The binder covers a surface of β-strands and neighbouring loops, where nonpolar and charged side chains mingle, on an invasion associated locus B family protein from Paracoccus. All structures here are models, and every effect on binding is a computed judgement of the interface, not a measurement.

Target sequence: MKKLGRISIWVMCIALPASSLVTPKAHAWELGKAADSAWTAESSDGIRLRFSCSRGTGRLSMMLTDLSKGADLSAPLASIEASESLMLTIQLPDGRTSRKPIASFNEQGSVAAEIPAGSFDLEAFANGQSLILEDVGTARALFRSGMKGTGAARLAFSERCGI

Starting binder, a 79-residue miniprotein with three helices: SIIIILRIILSILRIIADYIDDRLERYFEENSDDGSSYEEFYAIFNGGDDDDYGSEIREDFKLLRILYRAIFIIERLLQ

Predicted complex (target, then binder):
Amino acid sequence: MKKLGRISIWVMCIALPASSLVTPKAHAWELGKAADSAWTAESSDGIRLRFSCSRGTGRLSMMLTDLSKGADLSAPLASIEASESLMLTIQLPDGRTSRKPIASFNEQGSVAAEIPAGSFDLEAFANGQSLILEDVGTARALFRSGMKGTGAARLAFSERCGI
Amino acid sequence: SIIIILRIILSILRIIADYIDDRLERYFEENSDDGSSYEEFYAIFNGGDDDDYGSEIREDFKLLRILYRAIFIIERLLQ
């Protein structure tokens, strides 16, 4: 029996457990907090969706960023630079949906929006099962994710931003 | 000072943007059937509907986009 074969087996075994560790539990939305601000973000298929707020603004800022940013071949978002409107859809566990049309703009290679907190369904965001962001002009989904961790983000938005 | 002026401008822009956003939300509330609001909104922005109704919604979204970009920029200048 060659030692090289045992090294290869170890590498394969390590790789297999690592693949198993990429469970839904490891893909909760990230959360960051400061005294008067908070943010949450999730990445899926090289796209990052981030929501943030600051006390006193009454708004939720959204940023959709193409993390693959590589060559000219890269970016699902580069082809949507001119997208003027997005649809945010949140599926709830009870079968209801929450939809918000979003007026978006391009900012430094990202797609951004400012959403009044009063017109954003923060309860659906906290309790949703899945989130989809679509470019309405092309009917193409730009981002899809589960919503694990958005409940904690909702609480942080209330505590740190007053929304 | 410049900071105070920027904060006043920001407040005015937010008020205008909130008004337009409320107008659009009332539109979708009044016309909301599940799926039909989405399909109607999709048709407006795919250029298939040029009547007065669809044109008004497109203009409101264009204005919102301009206002939100201005708000975004000013907020970053003040941060």
């Amino acid at each position: 029996m060659k030692k090289l074969g045992r090294i290869s087996i170890w590498v394969m075994c390590i790789a297999l457990p690592a693949s198993s560790l990429v469970t839904p539990k490891a893909h909760a939305w990230e959360l960051g907090k400061a005294a008067d601000s908070a943010w949450t973000a999730e990445s899926s298929d090289g796209i990052r969706l981030r929501f943030s707020c600051s006390r006193g603004t009454g708004r939720l800022s959204m940023m959709l960023t193409d993390l693959s940013k590589g060559a000219d071949l890269s970016a699902p978002l580069a082809s949507i630079e001119a997208s003027e409107s997005l649809m945010l859809t949140i599926q709830l566990p009870d079968g209801r949906t929450s939809r918000k049309p979003i007026a978006s703009f391009n900012e430094q290679g990202s797609v951004a929006a400012e959403i009044p907190a009063g017109s954003f369904d923060l309860e659906a965001f906290a309790n949703g099962q899945s989130l989809i962001l679509e470019d309405v002009g092309t009917a193409r989904a730009l981002f899809r994710s589960g919503m694990k961790g958005t409940g904690a983000a909702r609480l942080a938005f209330s505590e740190r931003c007053g929304i | 000072s410049i900071i105070i002026i920027l904060r006043i401008i920001l407040s005015i822009l937010r008020i205008i943007a909130d008004y337009i956003d409320d107008r659009l939300e009332r539109y979708f509330e009044e016309n909301s059937d599940d799926g039909s609001s989405y399909e109607e909104f999709y048709a407006i922005f795919n250029g298939g509907d040029d009547d007065d109704y669809g044109s008004e919604i497109r203009e409101d979204f264009k204005l919102l986009r301009i206002l939100y970009r201005a708000i975004f920029i000013i907020e970053r200048l003040l941060q």

Each variant is built on and compared with the template, the best design so far. Substitutions are always in the binder.

## Position 61

Leucine in place of Phe61 is expected to reduce affinity. The phenylalanine, on helix 3, lies against the target's Ser85, Pro101, Ile102 and Ala103, whereas the leucine variant cannot be placed reliably. A smaller, branched side chain probably covers this patch less well than a flat ring.

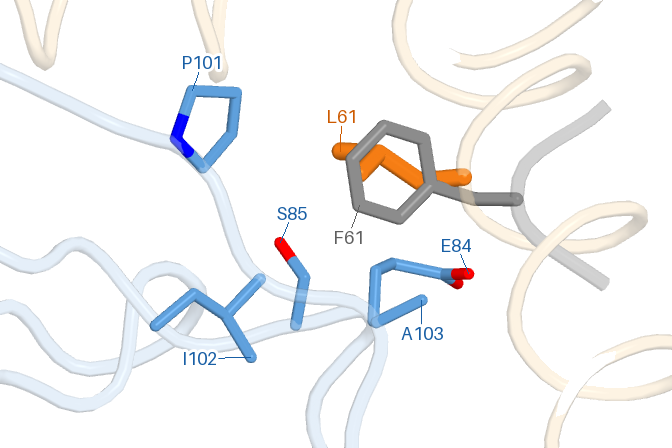
Leucine (orange, new) in place of Phe61 (gray, old), near target residues Ser85, Pro101, Ile102 and Ala103 (blue). Dashes in these pictures mark polar contacts in a single prediction; a bond that most other predictions lack is treated as absent in the text.

## Positions 14, 65 and 69

With histidine in place of Arg14, valine in place of Arg65 and aspartate in place of Arg69, predicted affinity falls. The arginines reach the target's Thr57 and Arg59, Glu84 and Ser104, and Phe105 and Glu107, respectively. Aspartate could turn the salt bridge with Glu107 into repulsion, but the new pose is uncertain and no substitution can be singled out.

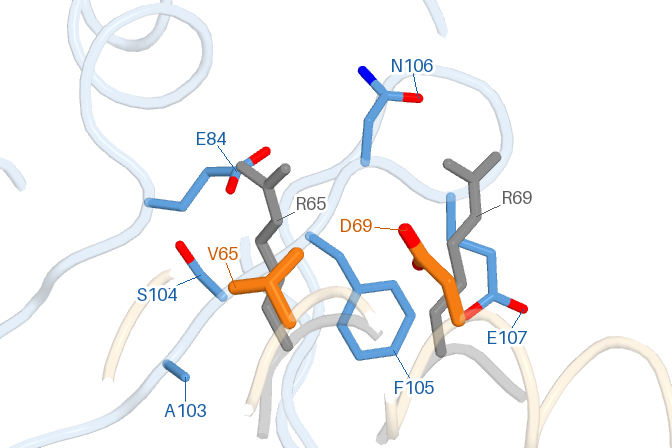
Valine in place of Arg65 and aspartate in place of Arg69, near the target's Glu84, Phe105 and Glu107.

## Position 18

Alanine in place of Asp18 leaves predicted affinity about the same. The salt bridge from helix 1 to the target's Arg59 disappears, and alanine makes no lasting contact. The bridge seems dispensable here, or alanine's preference for helices offsets its loss. The template keeps aspartate.

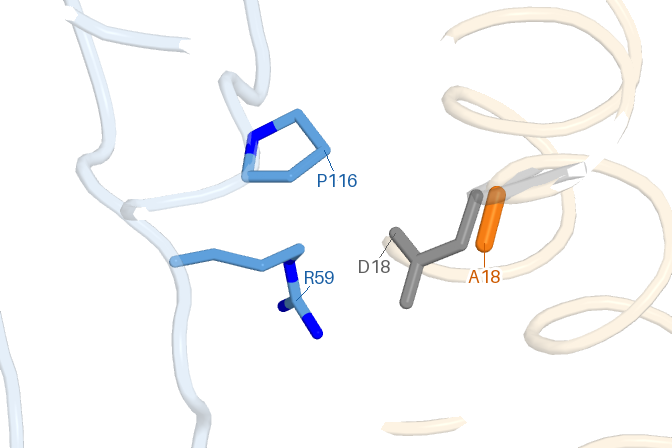
Alanine in place of Asp18, beside the target's Arg59 and Pro116.

## Position 35

Isoleucine in place of Gly35 weakens the modelled interaction. This loop glycine has no regular contact with the target, so lost contacts do not explain why the binding mode becomes uncertain. The loop may need backbone angles that suit glycine but strain isoleucine.

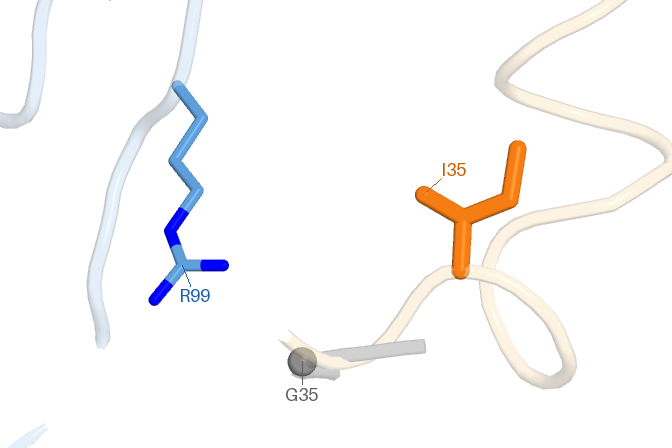
Isoleucine in place of Gly35, overlaid on the template's pose near the target's Arg99.

## Positions 28, 41 and 75

A variant with isoleucine in place of Phe28, alanine in place of Phe41 and tyrosine in place of Glu75 ranks far worse. Both phenylalanines touch the target's Pro101, with Phe41 also covering Ser85, Met87 and Val136, while the binder's Glu75 sits near the target's Glu114. No dependable pose emerges. Removing both rings may strip away too much nonpolar surface, though the tyrosine could also contribute.

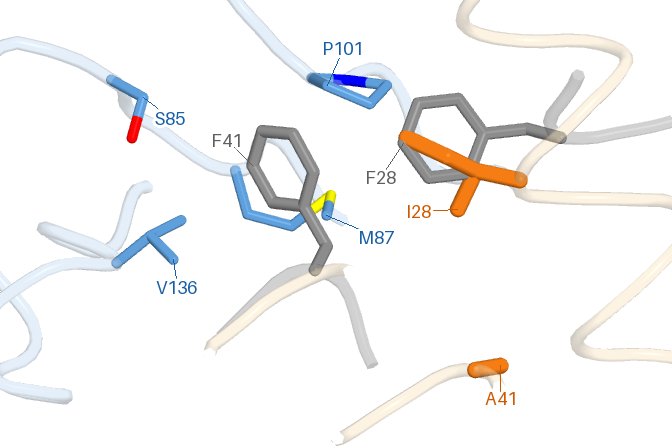
Alanine in place of Phe41 and isoleucine in place of Phe28, overlaid on the template's pose by the target's Met87, Pro101 and Val136.

## Position 75

Lysine in place of Glu75 is expected to enhance affinity. Glutamate puts a negative charge beside the target's Glu114; lysine forms a salt bridge with it and hydrogen-bonds to the target's Ser61. Turning repulsion into attraction is the likely benefit, although other contacts also move, with the binder's Asp21 switching from the target's Lys100 to Arg59. This variant becomes the template.

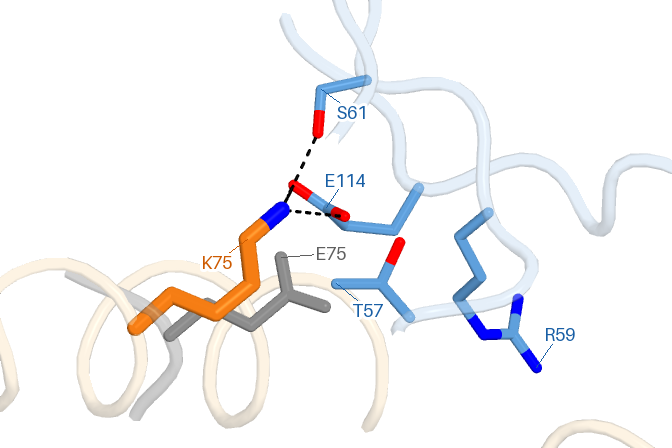
Lysine in place of Glu75, with the target's Ser61 and Glu114.

## Position 18 again

Threonine in place of Asp18 makes predicted affinity fall sharply. The template's bridge to the target's Arg59 is no longer possible, and the model cannot settle on a pose. Since alanine was tolerated, the missing charge is an unlikely sole cause. Threonine's β-branch may disturb helix 1, or this template may depend more on the bridge.

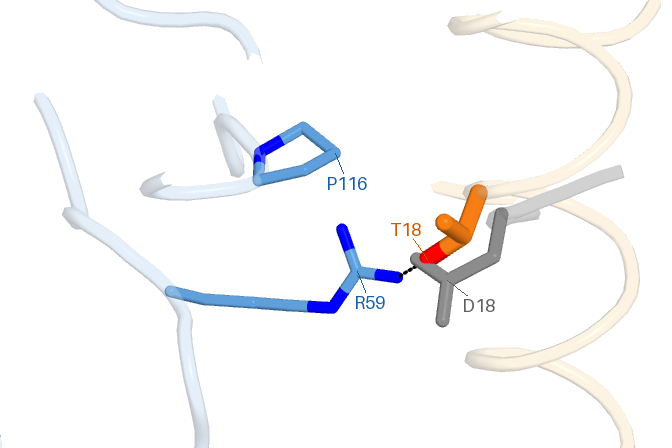
Threonine in place of Asp18, beside the target's Arg59 and Pro116.

## Position 41

With methionine in place of Phe41, the modelled interaction gets stronger. Of the ring's target partners, Ser85, Met87, Pro101 and Val136, methionine keeps only Met87, so its own contacts do not explain the gain. Its flexibility may let helix 1 seat better: the binder's Arg14 gains a hydrogen bond to the target's Thr57 backbone, and Asp18 now touches the target's Pro116. Met41 joins Lys75 in the template.

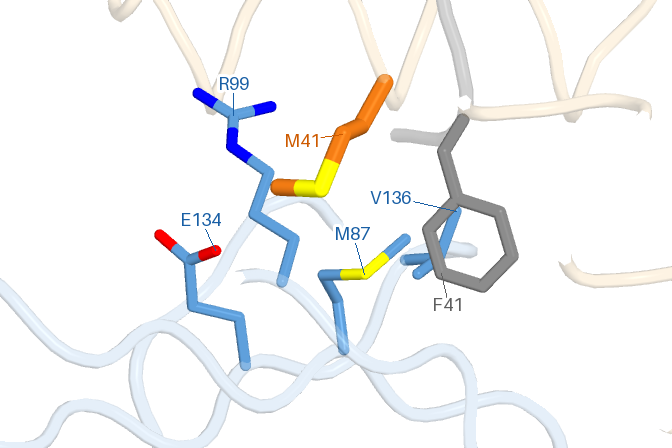
Methionine in place of Phe41, with the old binder overlaid on the new pose near the target's Met87 and Val136.

## Positions 25, 61 and 69

Proline in place of Glu25, tyrosine in place of Phe61 and histidine in place of Arg69 are together expected to hurt badly. The original residues bridge to the target's Lys100, cover its Pro101 patch and lean on its Phe105, respectively; the variant's placement is unreliable. Proline could break helix 1, and tyrosine brings a hydroxyl to a largely nonpolar patch, but their effects cannot be separated.

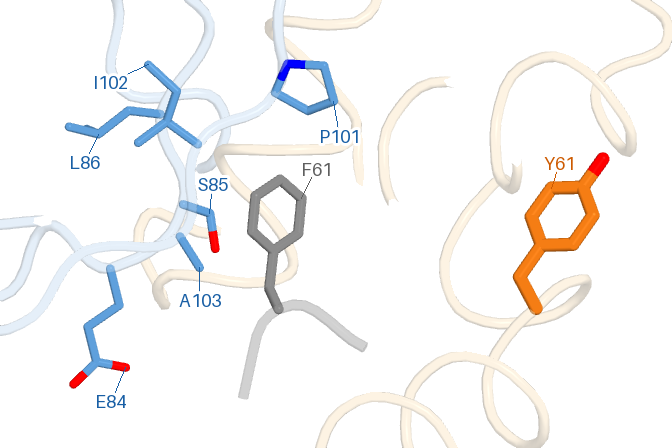
Tyrosine in place of Phe61, overlaid on the template's pose near the target's Ser85, Pro101 and Ala103.

## Positions 32, 45 and 61

Combining alanine in place of Ser32, tyrosine in place of Phe45 and histidine in place of Phe61 greatly lowers predicted affinity. Ser32 has no stable target partner, while Phe45, on helix 2, rests against the target's Ser85, Val136 and Gly137. The variant's position on the target is unresolved. Making both contact rings more polar may raise the cost of shedding water, though neither change is tested alone.

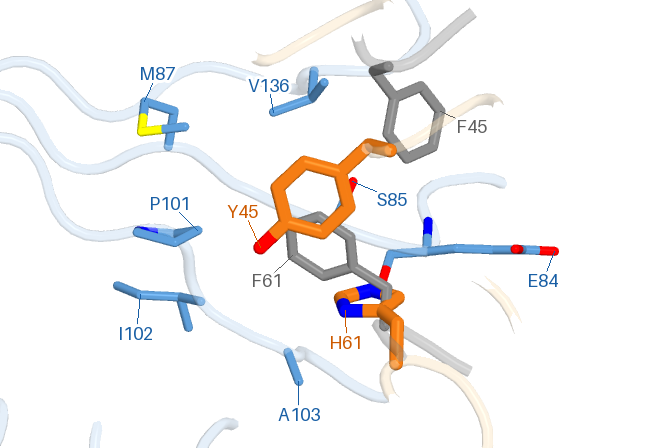
Histidine in place of Phe61 and tyrosine in place of Phe45, near the target's Ser85, Pro101 and Val136.

## Positions 21, 45 and 69

Asparagine in place of Asp21, leucine in place of Phe45 and lysine in place of Arg69 give a much weaker modelled interaction. Aspartate bridges to the target's Lys100, touches Pro116 and hydrogen-bonds to Ser119, whereas neutral asparagine only grazes them. Leucine retains just the target's Val136, and lysine still meets its Phe105. The binder shifts, plausibly because helices 1 and 2 both lose grip.

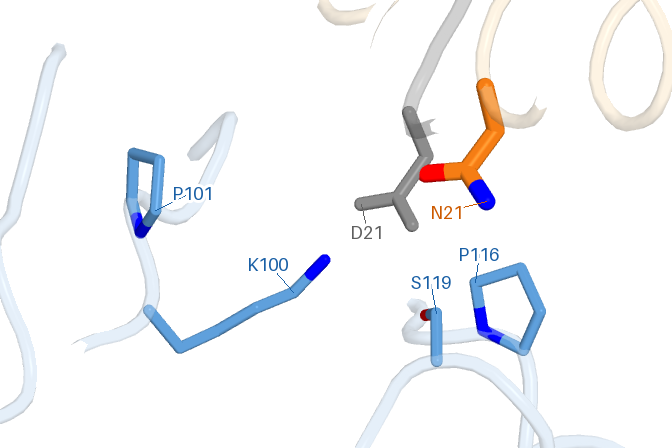
Asparagine in place of Asp21, with the target's Lys100, Pro116 and Ser119.

## Position 27

Phenylalanine in place of Tyr27 is expected to reduce affinity sharply. Only a hydroxyl is removed, from a residue with no persistent target contact, yet the pose becomes doubtful. The interface offers no explanation; the hydroxyl may support the binder's own fold.

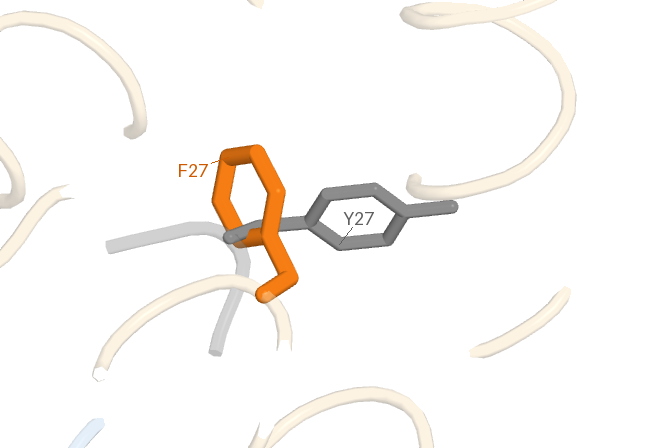
Phenylalanine in place of Tyr27, with no target residue close enough to draw.

## Positions 45, 61 and 69

Predicted affinity drops steeply with isoleucine in place of Phe45, valine in place of Phe61 and histidine in place of Arg69. The rings flank the target's Ser85 and the arginine lies along its Phe105, but the replacements yield no trustworthy arrangement. Smaller β-branched residues could both leave gaps and destabilise the helices, although the blame cannot be apportioned.

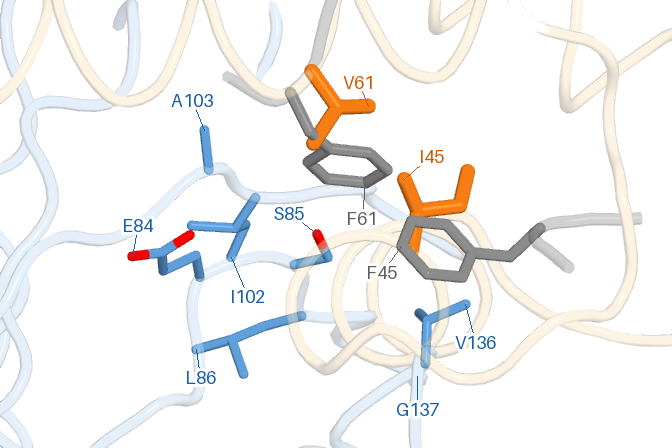
Valine in place of Phe61 and isoleucine in place of Phe45, overlaid on the template's pose near the target's Ser85, Ala103 and Val136.

## Positions 24, 25 and 38

Threonine in place of Leu24, arginine in place of Glu25 and phenylalanine in place of Tyr38 together rank far worse. In the template, these positions meet the target's Pro101, Lys100 and Glu134, respectively. The variant cannot be positioned with confidence. Arginine would face a like charge at Lys100 and threonine offers Pro101 less nonpolar surface, so several causes are possible.

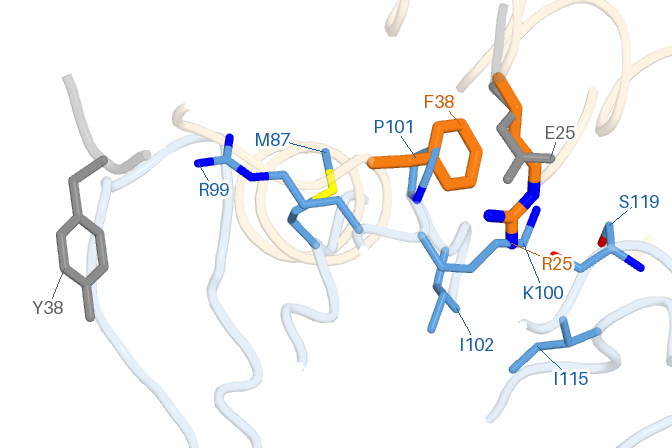
Arginine in place of Glu25 and phenylalanine in place of Tyr38, overlaid on the template's pose near the target's Arg99, Lys100 and Pro101.

## Positions 25, 32 and 38

Aspartate in place of Glu25, glutamate in place of Ser32 and lysine in place of Tyr38 raise predicted affinity. Aspartate preserves the bridge to the target's Lys100. Glutamate reaches the target's Arg99 from a previously unengaged position, and lysine adds a salt bridge with its Glu134, which tyrosine merely touched. Charge matching probably underlies the gain, though no substitution earns the credit alone. All three enter the template.

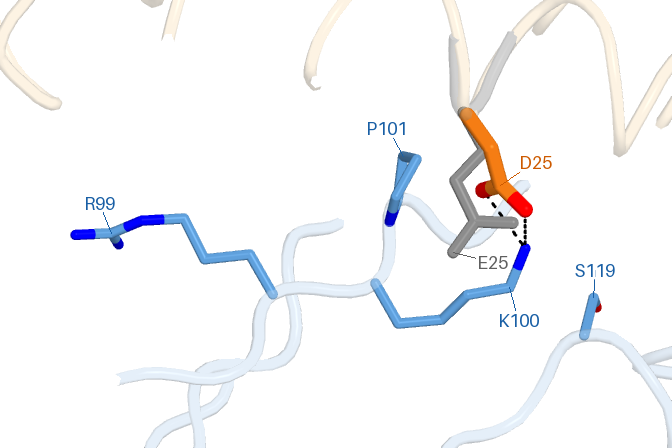
Aspartate in place of Glu25, beside the target's Arg99, Lys100 and Pro101.

## Position 42

Asparagine in place of Tyr42 is expected to hurt considerably. Tyrosine lies across the target's Met87, Val136 and Ala139 and hydrogen-bonds to Glu134. Asparagine instead hydrogen-bonds to the backbone of Val136 and Gly137, apparently poor compensation for the ring. The binder's Arg14 also loses contacts with the target's Thr57 and Arg59.

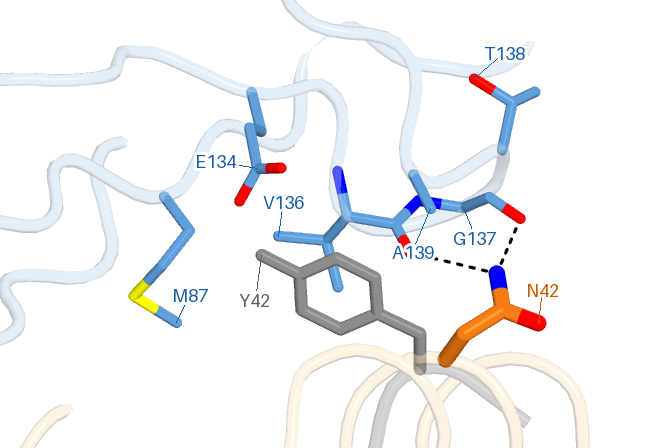
Asparagine in place of Tyr42, near the target's Met87, Glu134, Val136 and Gly137.

## What the predictions favor

The best design carries Asp25, Glu32, Lys38, Met41 and Lys75. It ranks far better than the start, with a confidently modelled interface.

Final sequence: SIIIILRIILSILRIIADYIDDRLDRYFEENEDDGSSKEEMYAIFNGGDDDDYGSEIREDFKLLRILYRAIFIIKRLLQ

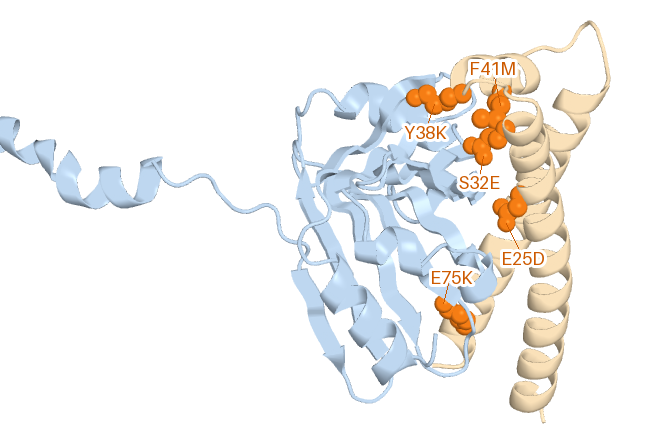
The final complex, with the target pale blue, the binder pale orange and side chains that differ from the start as orange spheres.

The predictions favor a nonpolar, largely aromatic centre. The binder's Phe61, Phe28 and Leu24 gather around the target's Pro101, while Tyr42 and Phe45 cover its Val136. The binder's Tyr68 and Phe72, never varied, lie against the target's Phe105. Single substitutions support the rings at 42 and 61, whereas position 41 does better with methionine.

Around that centre, complementary charges are favored. Acids at binder positions 21 and 25 face the target's Lys100, and another at 32 faces its Arg99. Lysines at 38 and 75 pair with the target's Glu134 and Glu114, the latter being the best-supported pairing. The binder's Arg14, Arg65 and Arg69 add contacts but were changed only in combinations.

The models argue against shrinking the rings at 42 and 61, setting an acid beside the target's Glu114, or putting threonine at binder position 18. They also favor keeping the binder's Gly35 and Tyr27, which appear to matter without steadily touching the target.